Our target is a DUF1971 domain-containing protein from Alphaproteobacteria, or possibly one domain of it. The site of interest is a patch of strands and loops built around a tryptophan.

Here is the target: MNSEDFVMPCIPLGFAPTRRTPDFTEATLPEKLRGPHSTAKGAWALIHVVEGKLLYRVLDRDAQSEVLLSRETTPGVIVPEQLHCVEPQGPVAFYVEFYRADGAAATPHSNQSNASSAGVI

And here is our starting design, a helical minibinder of 86 residues: FFGMSREQKIRKAYILMKKFEGAIEELRRRSPRMGREEFMEEREKINIKMAKTMQVLQSIGEKRGQRELSKVIQALRRLVKAFLRR

Backbone model:
Amino acid sequence: MNSEDFVMPCIPLGFAPTRRTPDFTEATLPEKLRGPHSTAKGAWALIHVVEGKLLYRVLDRDAQSEVLLSRETTPGVIVPEQLHCVEPQGPVAFYVEFYRADGAAATPHSNQSNASSAGVI
Amino acid sequence: FFGMSREQKIRKAYILMKKFEGAIEELRRRSPRMGREEFMEEREKINIKMAKTMQVLQSIGEKRGQRELSKVIQALRRLVKAFLRR
């Protein structure tokens, strides 16, 4: 094993996947996600690129980073409250998988807001 | 991390992992006297810092230094899991 998996995204222990977005493409990606935005407190997620390439930028003032995500890379980690954005590098398909603290029911939200991708949190 | 070479970033991440280990041990020492919300909040702070360190290492690529990072992350996950009791 060439250790490619050593740089695996770090989702906290005690968190489990709860839902995912629909697939986004360069044509369907909401404009909000191309500019700086952040997720809610406690909201972790993984960016899974299915096809093509997606530039993932973390805009944290202390630790700015930029990584080109693809089907062959590890998923990008979305950290709670951290400013970030994405930019397709040509045709792309990707989705976001949300995580929540484990040990609660799989359907914890009474907030029933819409499932819009704009709420990637 | 800004402006650092690949080697400097990996070295800083190693130093931070040592700090994470210490922070988790301290949290474990305090946990019997903490309220649940305070404990979860402090644990979340550590997890966020670890994930931010991982984001930097992911931006370097998969070329080197990965075994040490994996060991520290696994140790951190084990320590955090050990605090989930009740």
């Amino acid at each position: 094993m060439n250790s490619e998996d050593f740089v695996m995204p770090c989702i906290p222990l005690g968190f489990a996947p709860t839902r995912r977005t629909p697939d986004f493409t360069e044509a369907t990606l909401p404009e909000k996600l191309r500019g700086p935005h952040s997720t809610a407190k406690g909201a972790w997620a993984l960016i899974h690129v299915v096809e093509g390439k997606l530039l993932y930028r973390v805009l944290d003032r202390d630790a700015q980073s930029e990584v080109l995500l693809s089907r062959e890379t590890t998923p990008g980690v979305i950290v709670p409250e951290q400013l970030h954005c994405v930019e397709p590098q040509g045709p792309v398909a990707f989705y976001v998988e949300f995580y929540r603290a484990d040990g609660a029911a799989a359907t914890p939200h009474s907030n029933q807001s819409n499932a819009s991708s704009a709420g990637v949190i | 991390f800004f402006g650092m070479s690949r080697e400097q970033k990996i070295r800083k991440a190693y130093i931070l992992m040592k700090k994470f280990e210490g922070a988790i041990e301290e949290l474990r020492r305090r946990s019997p006297r903490m309220g649940r919300e305070e404990f979860m909040e402090e644990r979340e702070k550590i997890n966020i810092k670890m994930a931010k360190t991982m984001q930097v290492l992911q931006s370097i690529g998969e070329k080197r230094g990965q075994r040490e990072l994996s060991k520290v992350i696994q140790a951190l996950r084990r320590l955090v899991k050990a605090f989930l009791r009740r």

Every structure here is predicted and every verdict on binding is inferred from those structures, so nothing has been measured.

The binder lays its second helix across the site. Its Glu44, Asn47, Ile48 and Ala51 surround the target's Trp44, while its Lys52 forms a salt bridge with target Asp60. All swaps are in the binder, and we compare each mutant with the parent, meaning the best design so far.

We begin with p.Ala51Met, which comes out behind in the prediction. Alanine's methyl group rests against target Trp44, and with methionine there is no reliable binding pose. Probably the longer side chain lacks room.

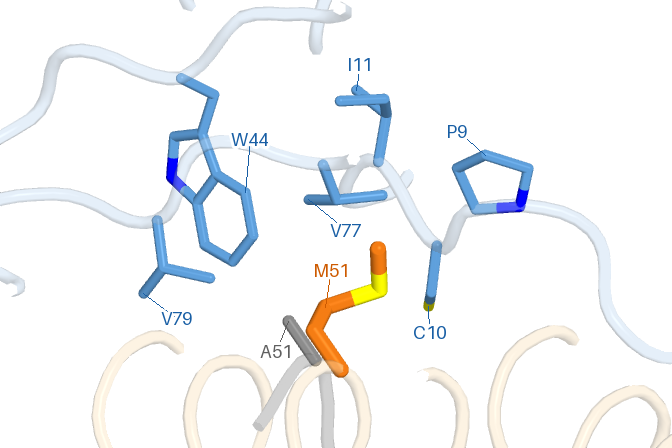
p.Ala51Met on the parent's pose near target Cys10 and Trp44, with the old side chain gray, the new one orange and target residues blue. In every panel, a dashed line is a polar contact in that particular model; only those that persist from model to model count as bonds in the text.

Next, p.Ser59Tyr is predicted to weaken binding. The serine only grazes target Ser65, Glu66 and Val67, and the mutant finds no dependable pose. A large ring may crowd that strand.

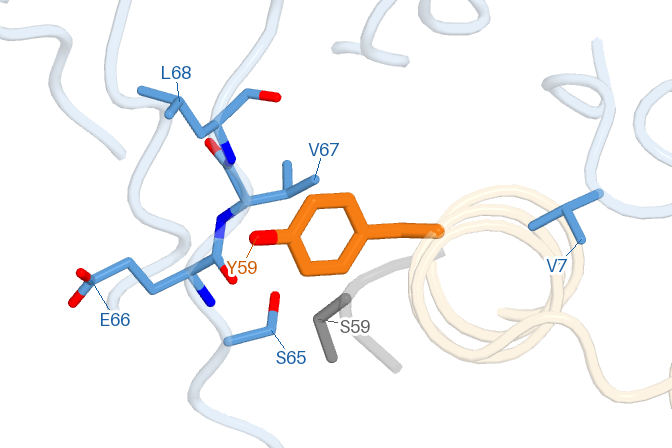
p.Ser59Tyr on the parent's pose, near target Ser65, Glu66 and Val67.

Combining p.Ala23Arg, p.Ile48Val and p.Ala51Met gives a poorer predicted binder, with an uncertain pose. Ala23 has no lasting target contact, whereas Ile48 lies against target Trp44 and Val79. Since Met51 already sets the prediction back alone, we learn little about its companions.

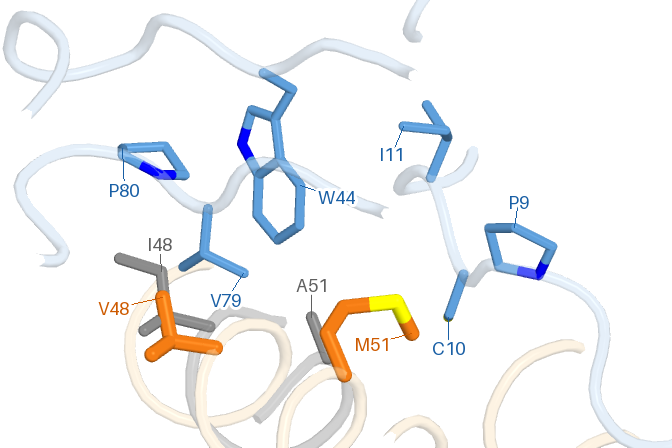
p.Ile48Val and p.Ala51Met on the parent's pose, near target Trp44 and Val79.

Now p.Glu44Ile, which is predicted to impair binding. The glutamate both leans on target Trp44 and hydrogen-bonds to it. An isoleucine side chain cannot make that bond, which may be why no convincing complex emerges.

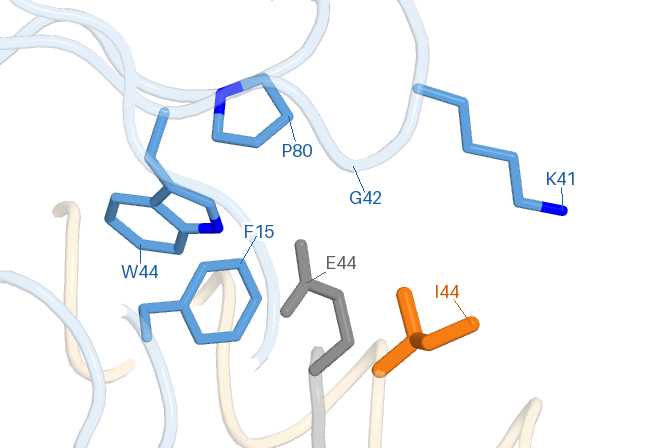
p.Glu44Ile on the parent's pose, near target Phe15 and Trp44.

With p.Ser59Pro, the mutant falls behind in the prediction. Serine's light touch on the target strand gives way to an unresolved pose. Proline lacks a backbone amide hydrogen, so it plausibly disturbs the binding helix.

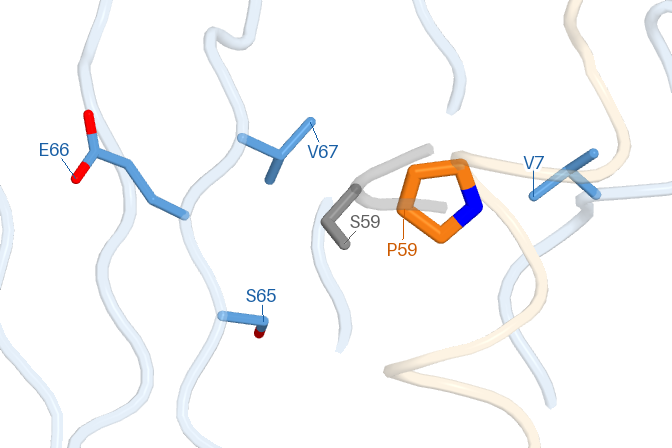
p.Ser59Pro on the parent's pose, near target Ser65, Glu66 and Val67.

Together, p.Glu44Ile, p.Asn47Ile and p.Ser70Phe are predicted to weaken binding. Asn47 sits against target Pro12 and Trp44 in the parent, and Ser70 has no regular partner. The mutant cannot be placed reliably, but Ile44 alone could account for that.

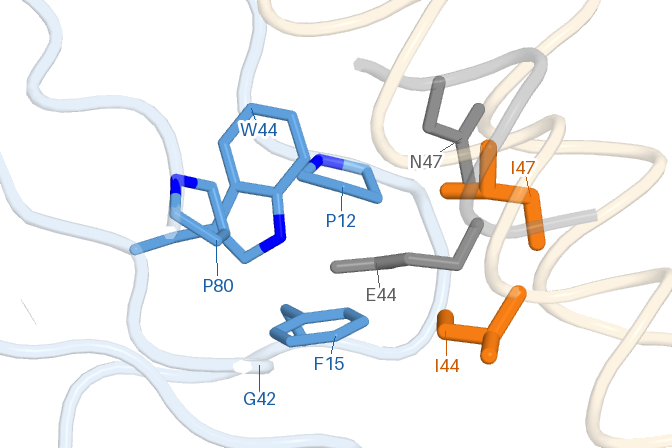
p.Glu44Ile and p.Asn47Ile on the parent's pose, near target Pro12 and Trp44.

Over in the third helix, p.Gln66Ile makes a poorer predicted binder. The glutamine has no persistent target contact, yet the pose becomes uncertain. The contacts don't explain this one.

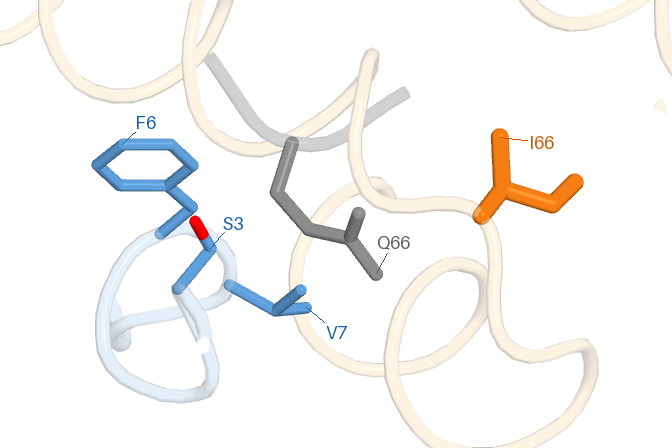
p.Gln66Ile on the parent's pose, near target Ser3, Phe6 and Val7.

What about p.Glu44Phe? It comes out behind in the prediction, without a trustworthy pose. A ring could in principle stack on target Trp44, but like isoleucine it gives up the hydrogen bond. Both results suggest that this position needs a polar partner for the tryptophan.

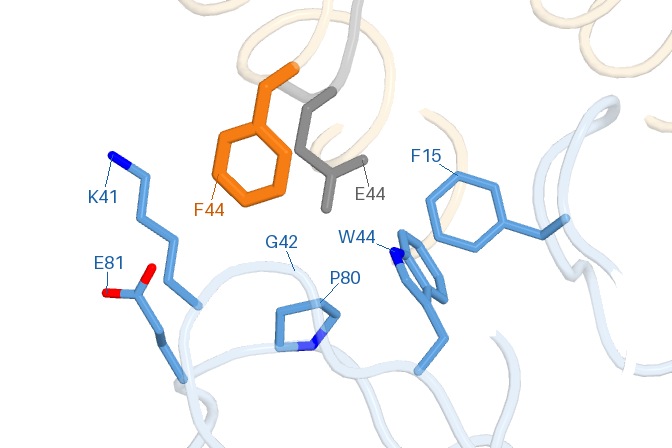
p.Glu44Phe on the parent's pose, near target Phe15, Trp44 and Pro80.

In the binder's opening loop, p.Phe2Met leaves predicted binding about level. Phenylalanine brushes target Asp62 and Gln64, while methionine settles against Gln64. The pose shifts, with binder Ala51 reaching target Cys10 and binder Glu44 losing its packing on target Trp44. Gains and losses may cancel, and we keep the parent.

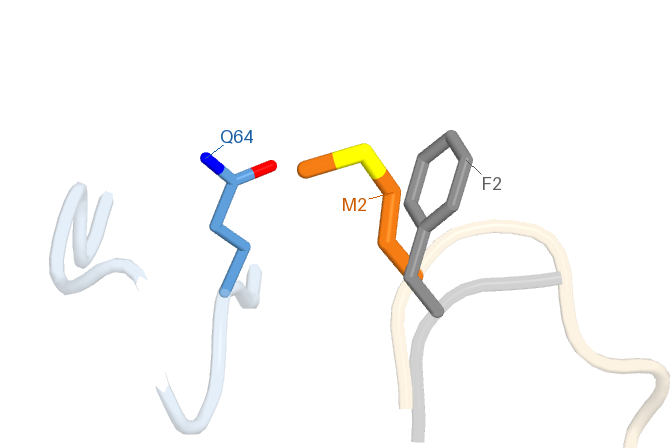
p.Phe2Met beside target Gln64.

The set p.Glu62Asn, p.Gln66Tyr and p.Arg77Tyr is predicted to impair binding. None of the original residues holds a steady target contact, so the contacts cannot tell us why the pose turns unreliable, or which swap is responsible.

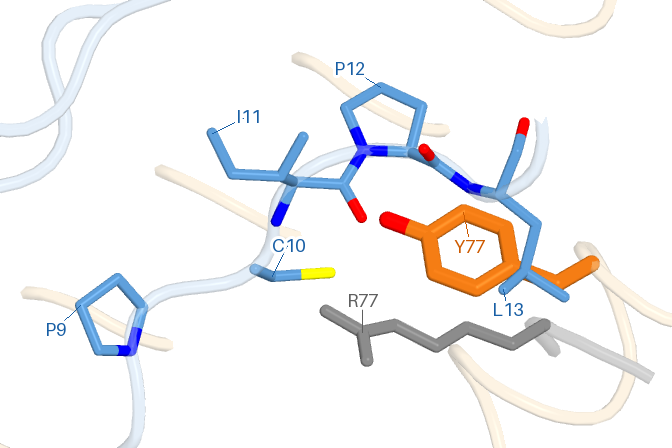
p.Arg77Tyr on the parent's pose, near target Ile11, Pro12 and Leu13.

Back on the second helix, p.Ile48Asn yields a poorer predicted binder. Isoleucine covers the nonpolar surfaces of target Trp44 and Val79, and with asparagine no clear pose appears. A small polar amide is probably ill suited to that greasy spot.

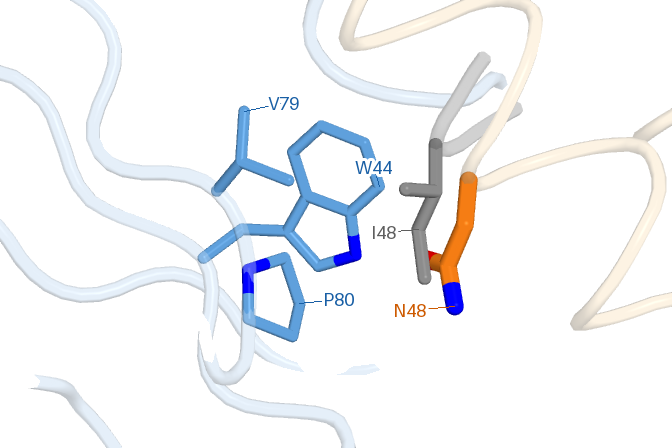
p.Ile48Asn on the parent's pose, near target Trp44, Val79 and Pro80.

Take p.Met54Arg, p.Gln55Glu and p.Ser70Asn: this mutant comes out behind in the prediction, its placement uncertain. In the parent, Met54 touches target Val7, and Gln55 hydrogen-bonds to target Gln82 and the backbone of Val77. Putting a charge beside valine could be costly, as could losing glutamine's hydrogen-bond donor, but we cannot separate the three swaps.

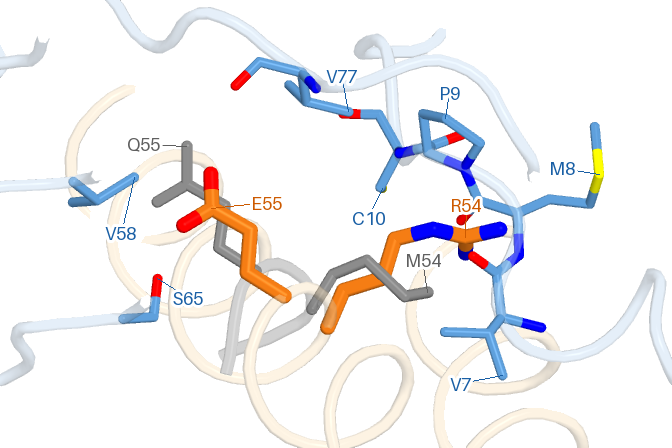
p.Met54Arg and p.Gln55Glu on the parent's pose, near target Val7 and Val77.

Then come p.Asn47Lys, p.Ala51Met and p.Val56Tyr, jointly predicted to weaken binding. They alter two neighbors of target Trp44 and a valine that skims target Ala63, leaving no credible pose. Met51 again prevents us from judging the others.

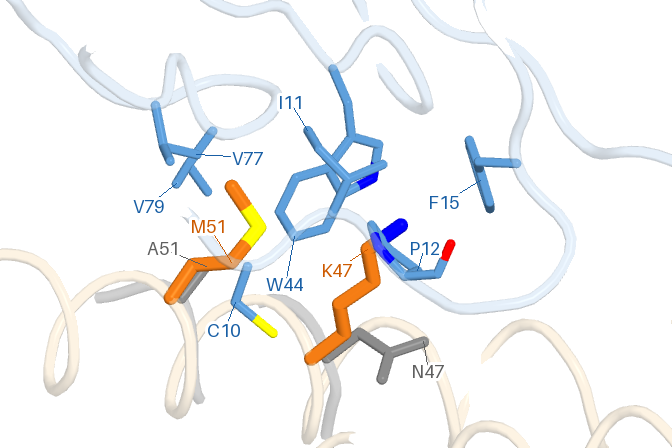
p.Asn47Lys and p.Ala51Met on the parent's pose, near target Pro12 and Trp44.

Now p.Asn47Gln, which is predicted to improve binding. Asparagine touches target Pro12 and Trp44, whereas glutamine, one carbon longer, keeps only Pro12. The pose shifts, and binder Glu44 also stops packing on the tryptophan. The extra reach may let the helix sit more comfortably, though these contacts don't explain the gain. This mutant becomes the parent.

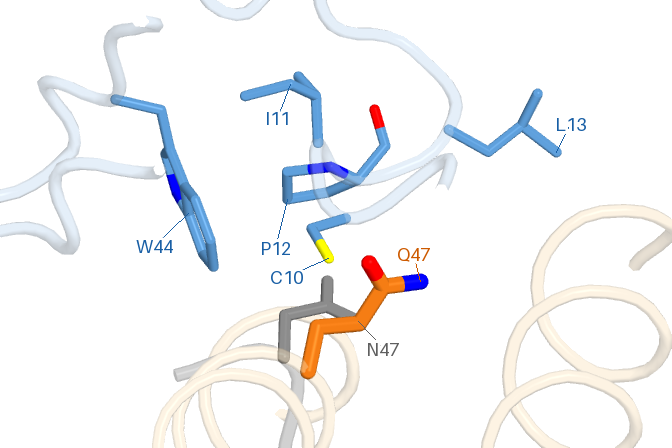
p.Asn47Gln near target Cys10, Pro12 and Trp44.

On that background, p.Ala23Asp, p.Arg43Ser and p.Met54Phe come out far ahead in the prediction. Position 23 has no steady target contact before or after. Arg43 packs against target Leu13 and hydrogen-bonds to its backbone, and serine gives up both. Position 54 trades target Met8 for Cys10.

The binder also moves. Its Glu44 now rests on target Phe15 and Trp44, and its Gln47 hydrogen-bonds to the backbone of target Pro9. Meanwhile, binder Phe1, Arg77 and Leu84 let go of target Ala63, Met8 and Pro12, respectively. Shortening the arginine may allow a better seating, but this mutant isolates no single swap. We carry all three forward.

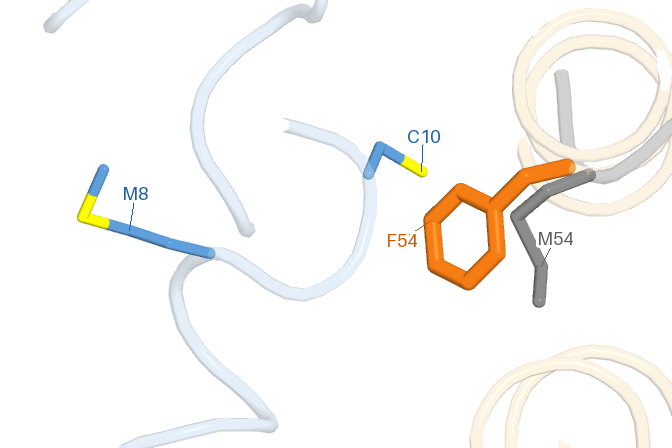
p.Met54Phe near target Met8 and Cys10.

The reversal p.Phe54Met is predicted to strengthen binding, and becomes the parent. Both side chains lie against target Cys10, so perhaps flexible methionine simply fits more easily than a rigid ring. Notice what follows: the previous jump does not need phenylalanine, which points to Asp23, Ser43 or both.

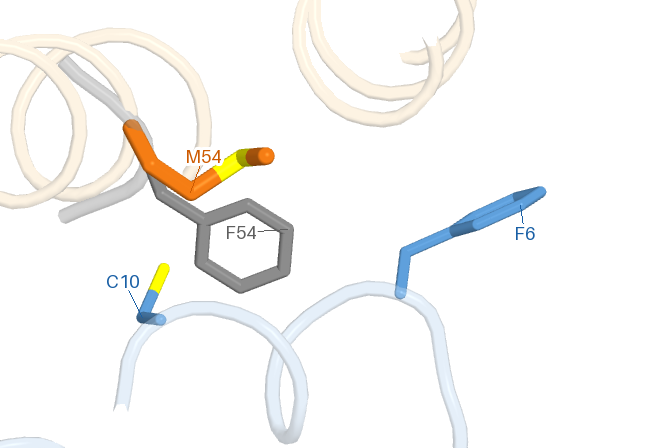
p.Phe54Met near target Phe6 and Cys10.

With p.Phe1Leu, p.Val56Lys and p.Arg67Leu, predicted binding is essentially unchanged. Position 1 loses a faint touch on target Asp62, Lys56 presses on target Ala63 where valine only skimmed it, and position 67 stays against target Phe6. These peripheral changes appear tolerated as a group, and the parent stays.

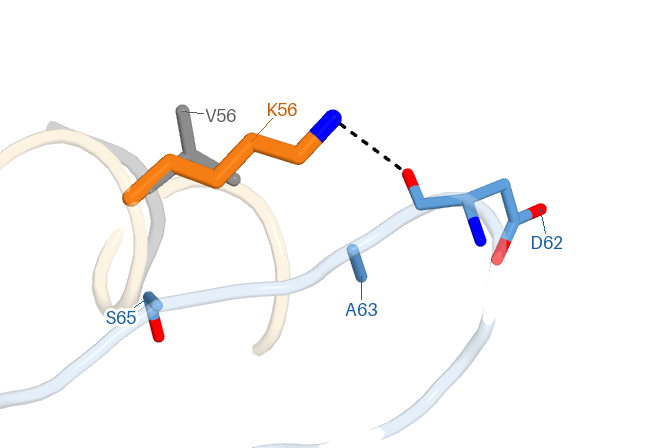
p.Val56Lys near target Asp62, Ala63 and Ser65.

So our best design carries p.Ala23Asp, p.Arg43Ser and p.Asn47Gln. It is a far better predicted binder than the start, and its interface is modelled with confidence.

Its sequence is: FFGMSREQKIRKAYILMKKFEGDIEELRRRSPRMGREEFMEESEKIQIKMAKTMQVLQSIGEKRGQRELSKVIQALRRLVKAFLRR

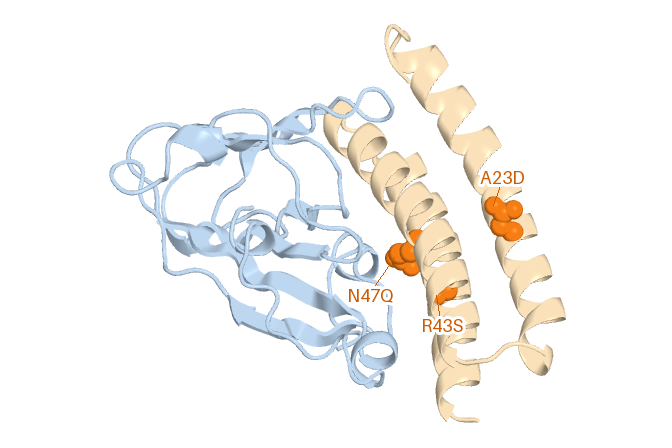
The final complex, with the target pale blue, the binder pale orange and side chains that differ from the start as orange spheres.

What does this target want? The predictions favor a helix fitted closely around its Trp44. On the binder, that means a hydrogen-bonding glutamate at 44, a hydrophobic isoleucine at 48 and a small alanine at 51. They favor glutamine at 47, which in the final model touches target Pro12 and Trp44 and bonds to the Cys10 backbone, and flexible methionine at 54 against that same cysteine.

Around this core, binder Lys52 keeps its salt bridge to target Asp60, and binder Gln55 its bonds to target Val77 and Gln82, though neither is tested alone. From the third helix, Arg77, Val80 and Lys81 cover target Leu13. Asp23 and Ser43 are favored as a pair, despite making no steady contact.

Finally, the predictions argue against a hydrophobic residue at binder position 44, a small polar one at 48, extra bulk at 51, tyrosine or proline at 59, and isoleucine at 66.